Biochemist: Our target is a PemK/MazF family toxin from Euzebyales, and its family is best known for cutting RNA. The site poses a mixed problem. Greasy side chains such as Leu23, Leu28, Trp94 and Trp97 want to be buried, yet Arg4, Arg33, Arg34 and Arg71 sit close by with positive charge, and a loop carries Pro100 and Pro101. A binder has to cover the grease without leaving polar groups or charges unsatisfied.

Target: MVSRGEIHWHEVEEAGRRPVLVLTADALAPVLRRVLVAGLTTTVRGVDTEVAVGSDDGLPRDGAVNLLDVRGVPAALLVERLAVLRPDRMRAVWTRWRSPPDADR

The starting binder is an 87-residue bundle of three helices.

Starting binder: MTTLEILKEVNRRAQKIADEFIEKVRKIKKKGKVTKKELREAERELARKIKKLQKEVAKEFGKTDDLKIVIMYGYVMGREEVKEIVA

Backbone model:
Amino acid sequence: MVSRGEIHWHEVEEAGRRPVLVLTADALAPVLRRVLVAGLTTTVRGVDTEVAVGSDDGLPRDGAVNLLDVRGVPAALLVERLAVLRPDRMRAVWTRWRSPPDADR
Amino acid sequence: MTTLEILKEVNRRAQKIADEFIEKVRKIKKKGKVTKKELREAERELARKIKKLQKEVAKEFGKTDDLKIVIMYGYVMGREEVKEIVA
């Protein structure tokens, strides 16, 4: 079982592994079939939809959580926990993950 | 209603919105290629309905992180399914 705020390796088809941040709490496992995750990127643009992360979170490289890259993945493909995001960074993630942006056009 | 029952009900409502969005795009695909304009219009309708659901849920059950996730789950999964349809 994975927990919100954990960073895991996610197996991406046959191509390899990518780090992702778990957004769903354990309590949602009986409700949801997939785990919502946000991708991490080393190509940081410094925009409001990114949250900076790095070695002080236990990650091997500096980067950012990319809140425009949220996907549903099977829990079985989250194969190894890398880190647990600091609570202040997780609060920033929650604050910066907004309602669907296209509705306001 | 229990907390779990509320989450399941809200999930059902969000999934219904996502399914309507998916079906709308499938109908367009049957007629030919889905244009960028058609996809954008369908995505705007999805976003509008999801925002409306967020407001209704907040009024009925309050605002919690779990309710936000359940609603956004429907939005995310609907958009992912449609990416496969239009690919």

Structural biologist: Keep in mind that every structure and every binding effect we discuss is computed; none has been measured. Each round is compared with the incumbent, the best design so far.

Biochemist: The first change is on helix 1: methionine in place of Asn11. How does it fare?

Structural biologist: It is expected to reduce affinity greatly, so the incumbent stays. The binder's Asn11 hydrogen-bonds to the backbone of target Val31 and also rests against that residue. With Met11, the model finds no placement it can trust. A likely reason is that methionine's side chain cannot make that hydrogen bond.

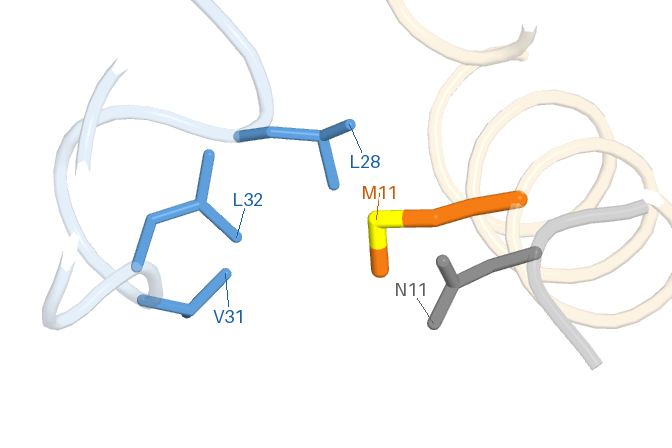
Close-up of methionine in place of Asn11, old side chain gray, new one orange, with target residues Leu28, Val31 and Leu32 in blue. Dashes in these pictures mark polar contacts in a single prediction; only those that persist from model to model count as bonds in the text.

Biochemist: Next, on helix 3, glutamate in place of Asp65. The charge is the same and the side chain is one carbon longer.

Structural biologist: This one is expected to enhance affinity, and Glu65 is carried forward. Yet the listed contacts at the position are unchanged: aspartate and glutamate both form a salt bridge with target Arg4, and both hydrogen-bond to and lie against Trp94. Elsewhere, the binder's Lys51 loses its contact with Pro100. The contacts therefore don't explain the gain.

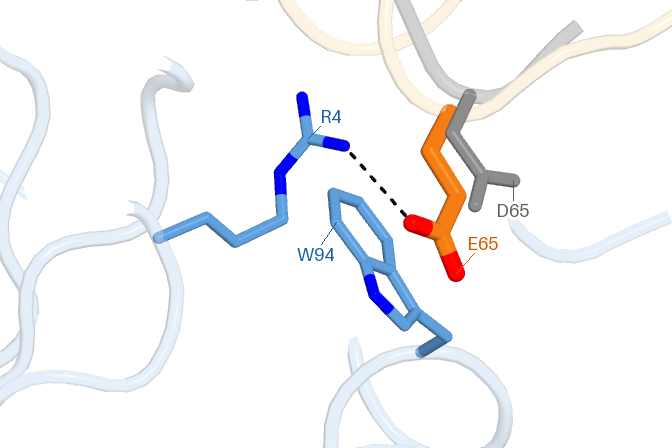
Close-up of glutamate in place of Asp65, with target residues Arg4 and Trp94.

Biochemist: Further along helix 3, the round puts alanine in place of Tyr73.

Structural biologist: Affinity is expected to fall greatly, and the incumbent holds. Tyr73 touches target Leu32, Arg34 and Leu36, and its side chain hydrogen-bonds to the backbone of Arg33 and Arg34. Alanine leaves the model without a reliable pose. It has neither the ring nor the hydroxyl, which probably accounts for the loss.

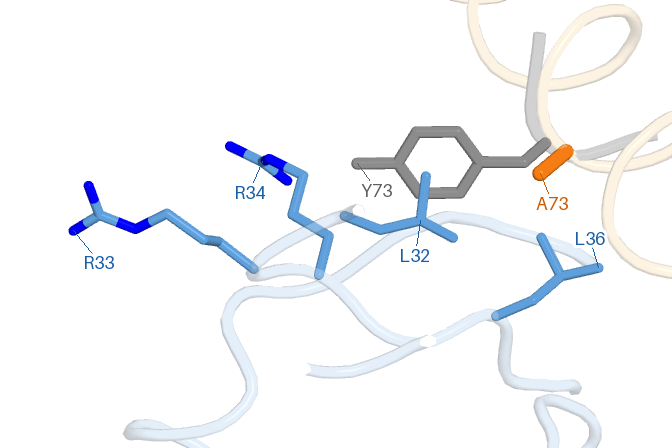
Close-up of alanine in place of Tyr73, with target residues Leu32, Arg33, Arg34 and Leu36.

Biochemist: Now four changes at once: methionine in place of Leu7, leucine in place of Glu65, leucine in place of Tyr73, and phenylalanine in place of Tyr75.

Structural biologist: Together they are expected to reduce affinity greatly, so none is kept. In the incumbent, Leu7 meets target Leu28, Glu65 engages Arg4 and Trp94, Tyr73 holds the Leu32 to Leu36 stretch, and Tyr75 sits against Pro100. No dependable pose remains for the variant. Losing the charge at 65 and the hydroxyl at 73 may both hurt, but this round cannot divide the blame.

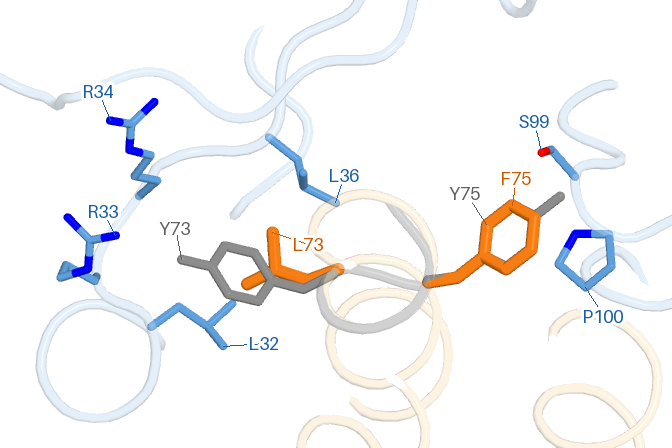
Close-up of leucine in place of Tyr73 and phenylalanine in place of Tyr75, laid onto the earlier design's pose, with target residues Leu32, Arg33, Arg34, Leu36, Ser99 and Pro100.

Biochemist: A subtler one on helix 3: asparagine in place of Asp66, similar in size but neutral.

Structural biologist: A large drop in affinity is expected, and Asp66 stays. In the incumbent it forms a salt bridge with target Arg4 and touches Leu28. Asn66 keeps only the Leu28 contact. The binder's Lys51 gains a salt bridge with target Asp104, and Arg44 comes up against Arg105, while Asn11 loses its hydrogen bond to Val31. The missing negative charge opposite Arg4 is the simplest inference.

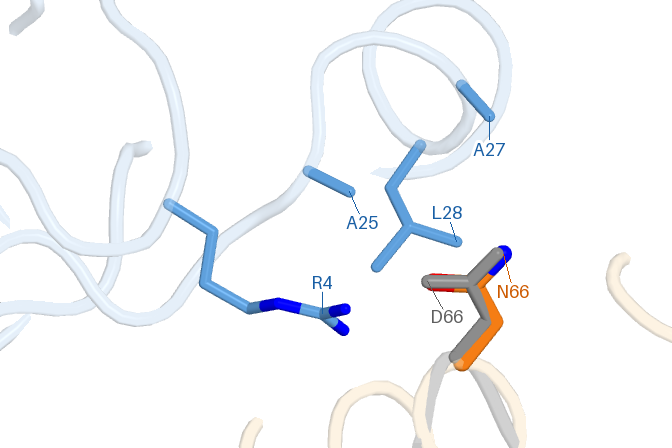
Close-up of asparagine in place of Asp66, with target residues Arg4, Ala25, Ala27 and Leu28.

Biochemist: Another group of four: serine in place of Ala47 and methionine in place of Gln54 on helix 2, with leucine in place of both Ile69 and Met77 on helix 3.

Structural biologist: The set is expected to reduce affinity, though less severely, and the incumbent remains. Ile69 is buried among target Leu23, Thr24, Leu28, Leu36, Trp94 and Trp97; Leu69 keeps only Leu23, Leu28 and Trp97. Ser47 makes just a marginal contact with the prolines, Met54 gains Ser99, and Leu77 still meets Arg34. Asn11 again loses its hydrogen bond. The poorer fit at 69 may contribute, but the changes came together.

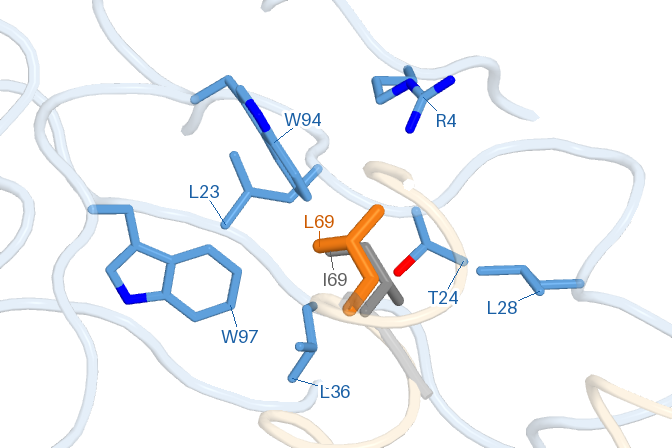
Close-up of leucine in place of Ile69, with target residues Arg4, Leu23, Thr24, Leu28, Leu36, Trp94 and Trp97.

Biochemist: This round has aspartate in place of Asn11, leucine in place of Glu65, alanine in place of Lys68, and phenylalanine in place of Met72.

Structural biologist: It is expected to reduce affinity greatly, and nothing is carried forward. The incumbent's Lys68 hydrogen-bonds to the backbone of target Trp94 and lies along Trp94 and Trp97, while Met72 touches Trp97, Ser99 and Pro100. Asn11 and Glu65 have the roles already described. The model offers no trustworthy pose with all four replaced. Several polar partners vanish or change at once, so no single culprit emerges.

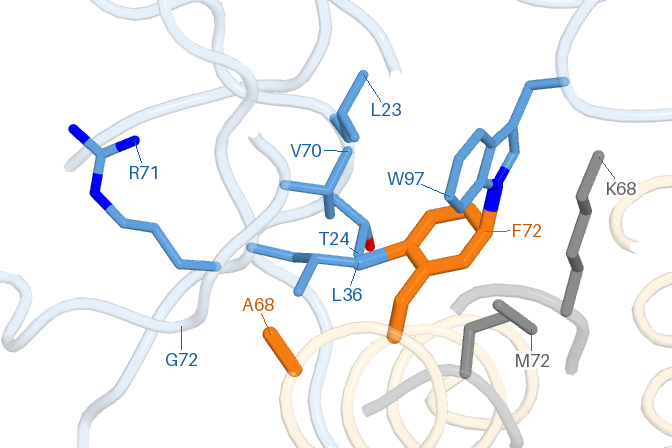
Close-up of phenylalanine in place of Met72 and alanine in place of Lys68, with target residues Leu23, Thr24, Leu36, Val70, Arg71, Gly72 and Trp97.

Biochemist: Position 69 again, now alone: glutamine in place of Ile69.

Structural biologist: This is expected to reduce affinity, so Ile69 stays. Gln69 still reaches target Leu23, Leu28 and Trp94 but gives up Thr24, Leu36 and Trp97. Lys8 also loses its contact with Val31. Presumably a polar side chain pays a price for being buried among greasy neighbors.

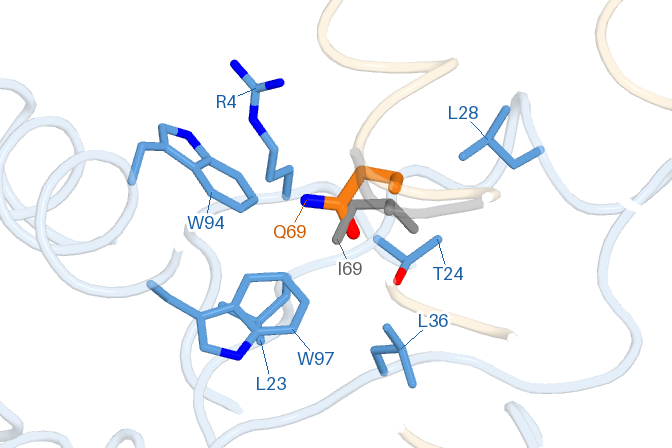
Close-up of glutamine in place of Ile69, with target residues Arg4, Leu23, Thr24, Leu28, Leu36, Trp94 and Trp97.

Biochemist: Toward the end of helix 3, a charge reversal: arginine in place of Glu80.

Structural biologist: Affinity is expected to drop greatly, and the incumbent is unchanged. Glu80 lies against target Arg71 and hydrogen-bonds to the backbone of Gly72. Arg80 loses both and ends up near Arg34, another positive charge. Repulsion in an already positive neighborhood is a reasonable explanation.

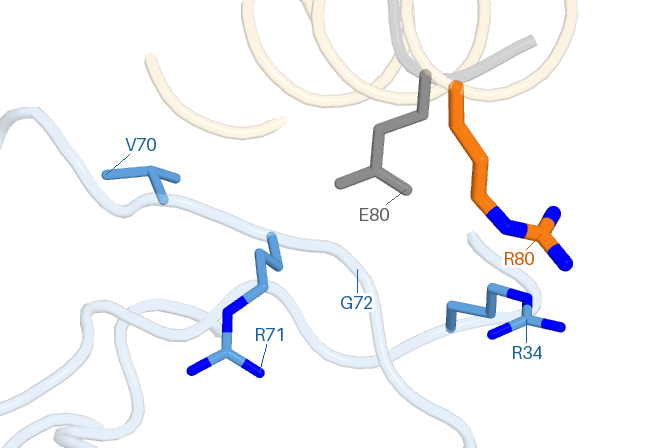
Close-up of arginine in place of Glu80, with target residues Arg34, Val70, Arg71 and Gly72.

Biochemist: On helix 2, leucine in place of Ile50, a rearrangement of the same number of carbons.

Structural biologist: It is expected to enhance affinity, and Leu50 joins the incumbent beside Glu65. The contacts would not have told us so. Leu50 touches target Pro100 less than isoleucine did, Glu65 loses its salt bridge with Arg4, and Lys68 lets go of Trp94. In return, Ile71 meets Pro100 and Met72 meets Leu36. The cause stays open.

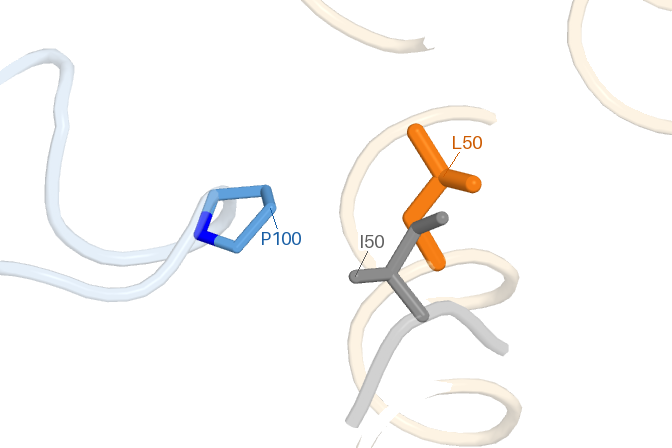
Close-up of leucine in place of Ile50, with target residue Pro100.

Biochemist: Back to position 73 with a single change: leucine in place of Tyr73.

Structural biologist: A large loss of affinity is expected, and Tyr73 is retained. Once more the model gives no firm pose. Leucine is greasy and much bigger than alanine, yet it fares no better in kind, which suggests that bulk alone cannot replace tyrosine's hydrogen bonds to the backbone of target Arg33 and Arg34.

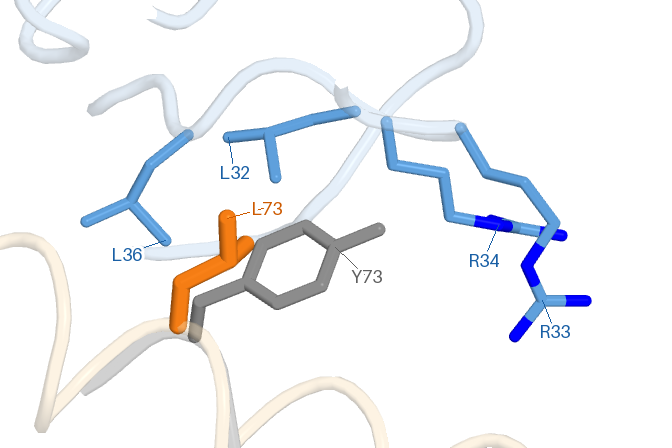
Close-up of leucine in place of Tyr73, with target residues Leu32, Arg33, Arg34 and Leu36.

Biochemist: Next come proline in place of Lys8, histidine in place of Glu65, serine in place of Asp66, and threonine in place of Val70.

Structural biologist: Together these are expected to reduce affinity greatly, and all four are dropped. Lys8 touches target Val31, Glu65 touches Trp94, Asp66 pairs with Arg4, and Val70 only grazes Leu28. The variant has no pose worth trusting. Proline tends to disrupt a helix, and serine removes the charge facing Arg4; either could matter.

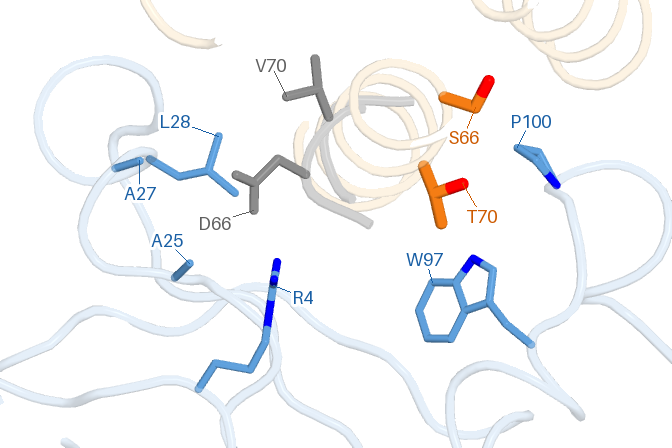
Close-up of serine in place of Asp66 and threonine in place of Val70, laid onto the earlier design's pose, with target residues Arg4, Ala25, Ala27, Leu28, Trp97 and Pro100.

Biochemist: Then lysine in place of both Arg12 and Arg79, glutamate in place of Gln54, and glutamine in place of Met72.

Structural biologist: This set is expected to reduce affinity greatly, so the incumbent stands. Positions 12 and 79 have no steady target contact before or after, and Glu54 loses a faint one. Met72 touches target Leu36, Trp97, Ser99 and Pro100; Gln72 keeps Trp97 and Ser99 and adds a hydrogen bond to Ser99's backbone. Glu65 even regains its salt bridge with Arg4. Less greasy contact at 72 may count against the set, but the contacts hardly explain so large a fall.

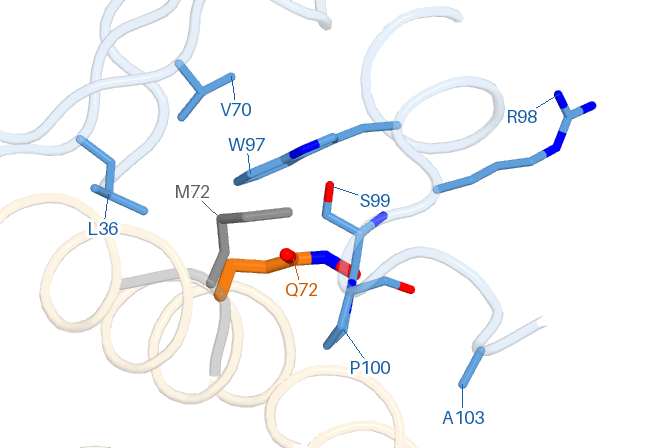
Close-up of glutamine in place of Met72, with target residues Leu36, Val70, Trp97, Arg98, Ser99, Pro100 and Ala103.

Biochemist: Another four: asparagine in place of Ala47, phenylalanine in place of Leu50, valine in place of Ile69, and phenylalanine in place of Tyr75.

Structural biologist: The combination is expected to enhance affinity, and all four are carried forward. Asn47 now rests on target Pro101, Phe50 makes fuller contact with Pro100, and Phe75 spans Pro100, Pro101 and Asp104. Val69 gives up Trp97 but keeps Leu23, Leu28, Leu36 and Trp94. Broader contact with the prolines is a plausible source of the gain, though no change is tested alone.

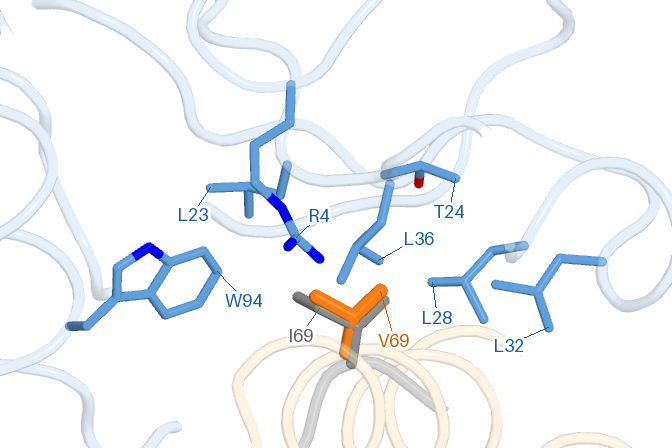
Close-up of valine in place of Ile69, with target residues Arg4, Leu23, Thr24, Leu28, Leu32, Leu36 and Trp94.

Biochemist: On that new incumbent, the round places phenylalanine in place of Leu4, aspartate in place of Glu65, glutamine in place of Asp66, and glycine in place of Lys68.

Structural biologist: Affinity is expected to fall greatly, and none is kept. Glu65 and Asp66 both pair with target Arg4, Lys68 lies against Trp97, and Leu4 makes only light contact around Pro30. The variant yields no credible pose. Neutral Gln66 gives up a charge opposite Arg4, a likely contributor, while glycine also tends to loosen a helix.

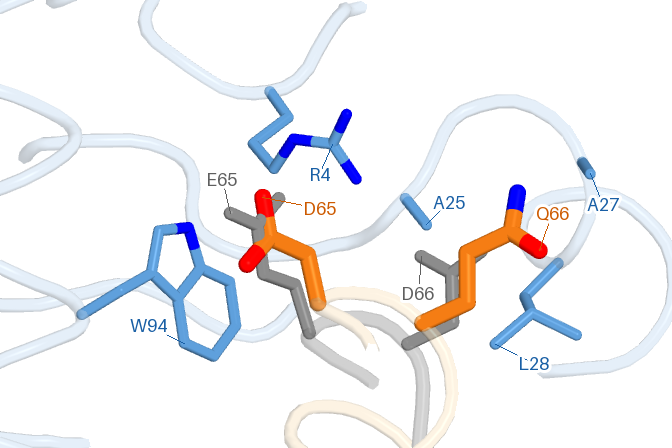
Close-up of glutamine in place of Asp66 and aspartate in place of Glu65, with target residues Arg4, Ala25, Ala27, Leu28 and Trp94.

Biochemist: And tyrosine in place of Phe50, glutamine in place of Glu65, and alanine in place of both Val70 and Tyr73?

Structural biologist: Those are expected to reduce affinity greatly, so the incumbent survives. Tyr50 still meets target Pro100, and Gln65 swaps the salt bridge with Arg4 for hydrogen bonds to Arg4 and Trp94. Ala70 nearly loses Leu28. Ala73 keeps Leu32 and Leu36 but loses Arg34 and both backbone hydrogen bonds. Since alanine at 73 also did badly alone, it is a strong suspect, though not the only one.

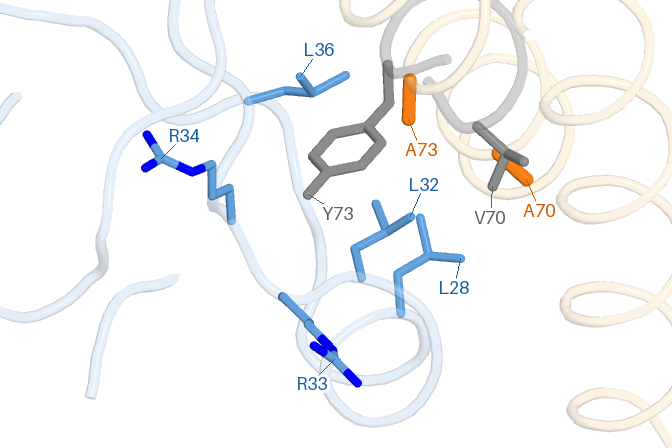
Close-up of alanine in place of Tyr73 and Val70, with target residues Leu28, Leu32, Arg33, Arg34 and Leu36.

Biochemist: Where does that leave us?

Structural biologist: The incumbent is now the overall best, and its affinity is predicted to be far better than the starting design's. It carries Asn47, Phe50, Glu65, Val69 and Phe75.

Final design: MTTLEILKEVNRRAQKIADEFIEKVRKIKKKGKVTKKELREAERELNRKFKKLQKEVAKEFGKTEDLKVVIMYGFVMGREEVKEIVA

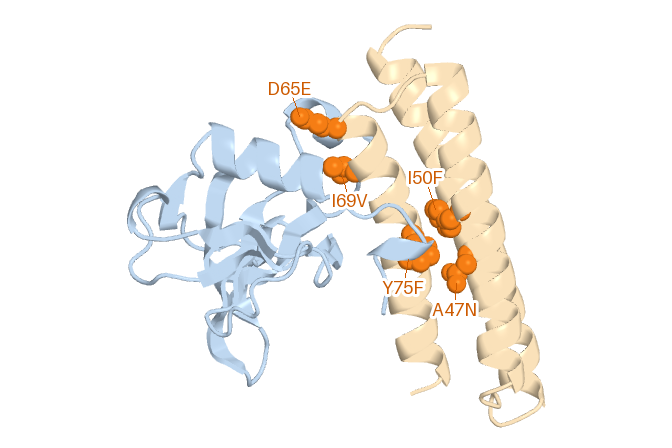
The whole final complex, target pale blue and binder pale orange, with the side chains that differ from the start shown as orange spheres.

Biochemist: So what does this target want from a binder?

Structural biologist: The predictions favor a tyrosine at 73 most clearly: alanine and leucine each fail alone, so the position seems to need both a ring and a group that hydrogen-bonds to the backbone of target Arg33 and Arg34. They also favor negative charge facing the arginines. Asp66 pairs with Arg4, and even neutral asparagine costs a lot; Glu80 serves near Arg71, where arginine is poorly tolerated. At 65, glutamate is favored over aspartate, though the contacts don't say why.

Asn11 should keep its hydrogen bond to Val31's backbone, since methionine fails there. Position 69 wants a compact greasy side chain among Leu23, Leu28, Leu36 and Trp94: glutamine is worse alone, while valine is accepted within a successful group. Near Pro100 and Pro101, phenylalanine at 50 and 75 looks promising, but that evidence comes from combined changes. The same doubt covers Lys68 and Met72, whose replacements fail only in company.

What to avoid, then, is neutralizing the acids that face Arg4, adding positive charge near Arg34 and Arg71, burying polar groups in the greasy pocket, and trimming Tyr73. Contact lists deserve caution too, because two of the improvements arrive without a contact that accounts for them.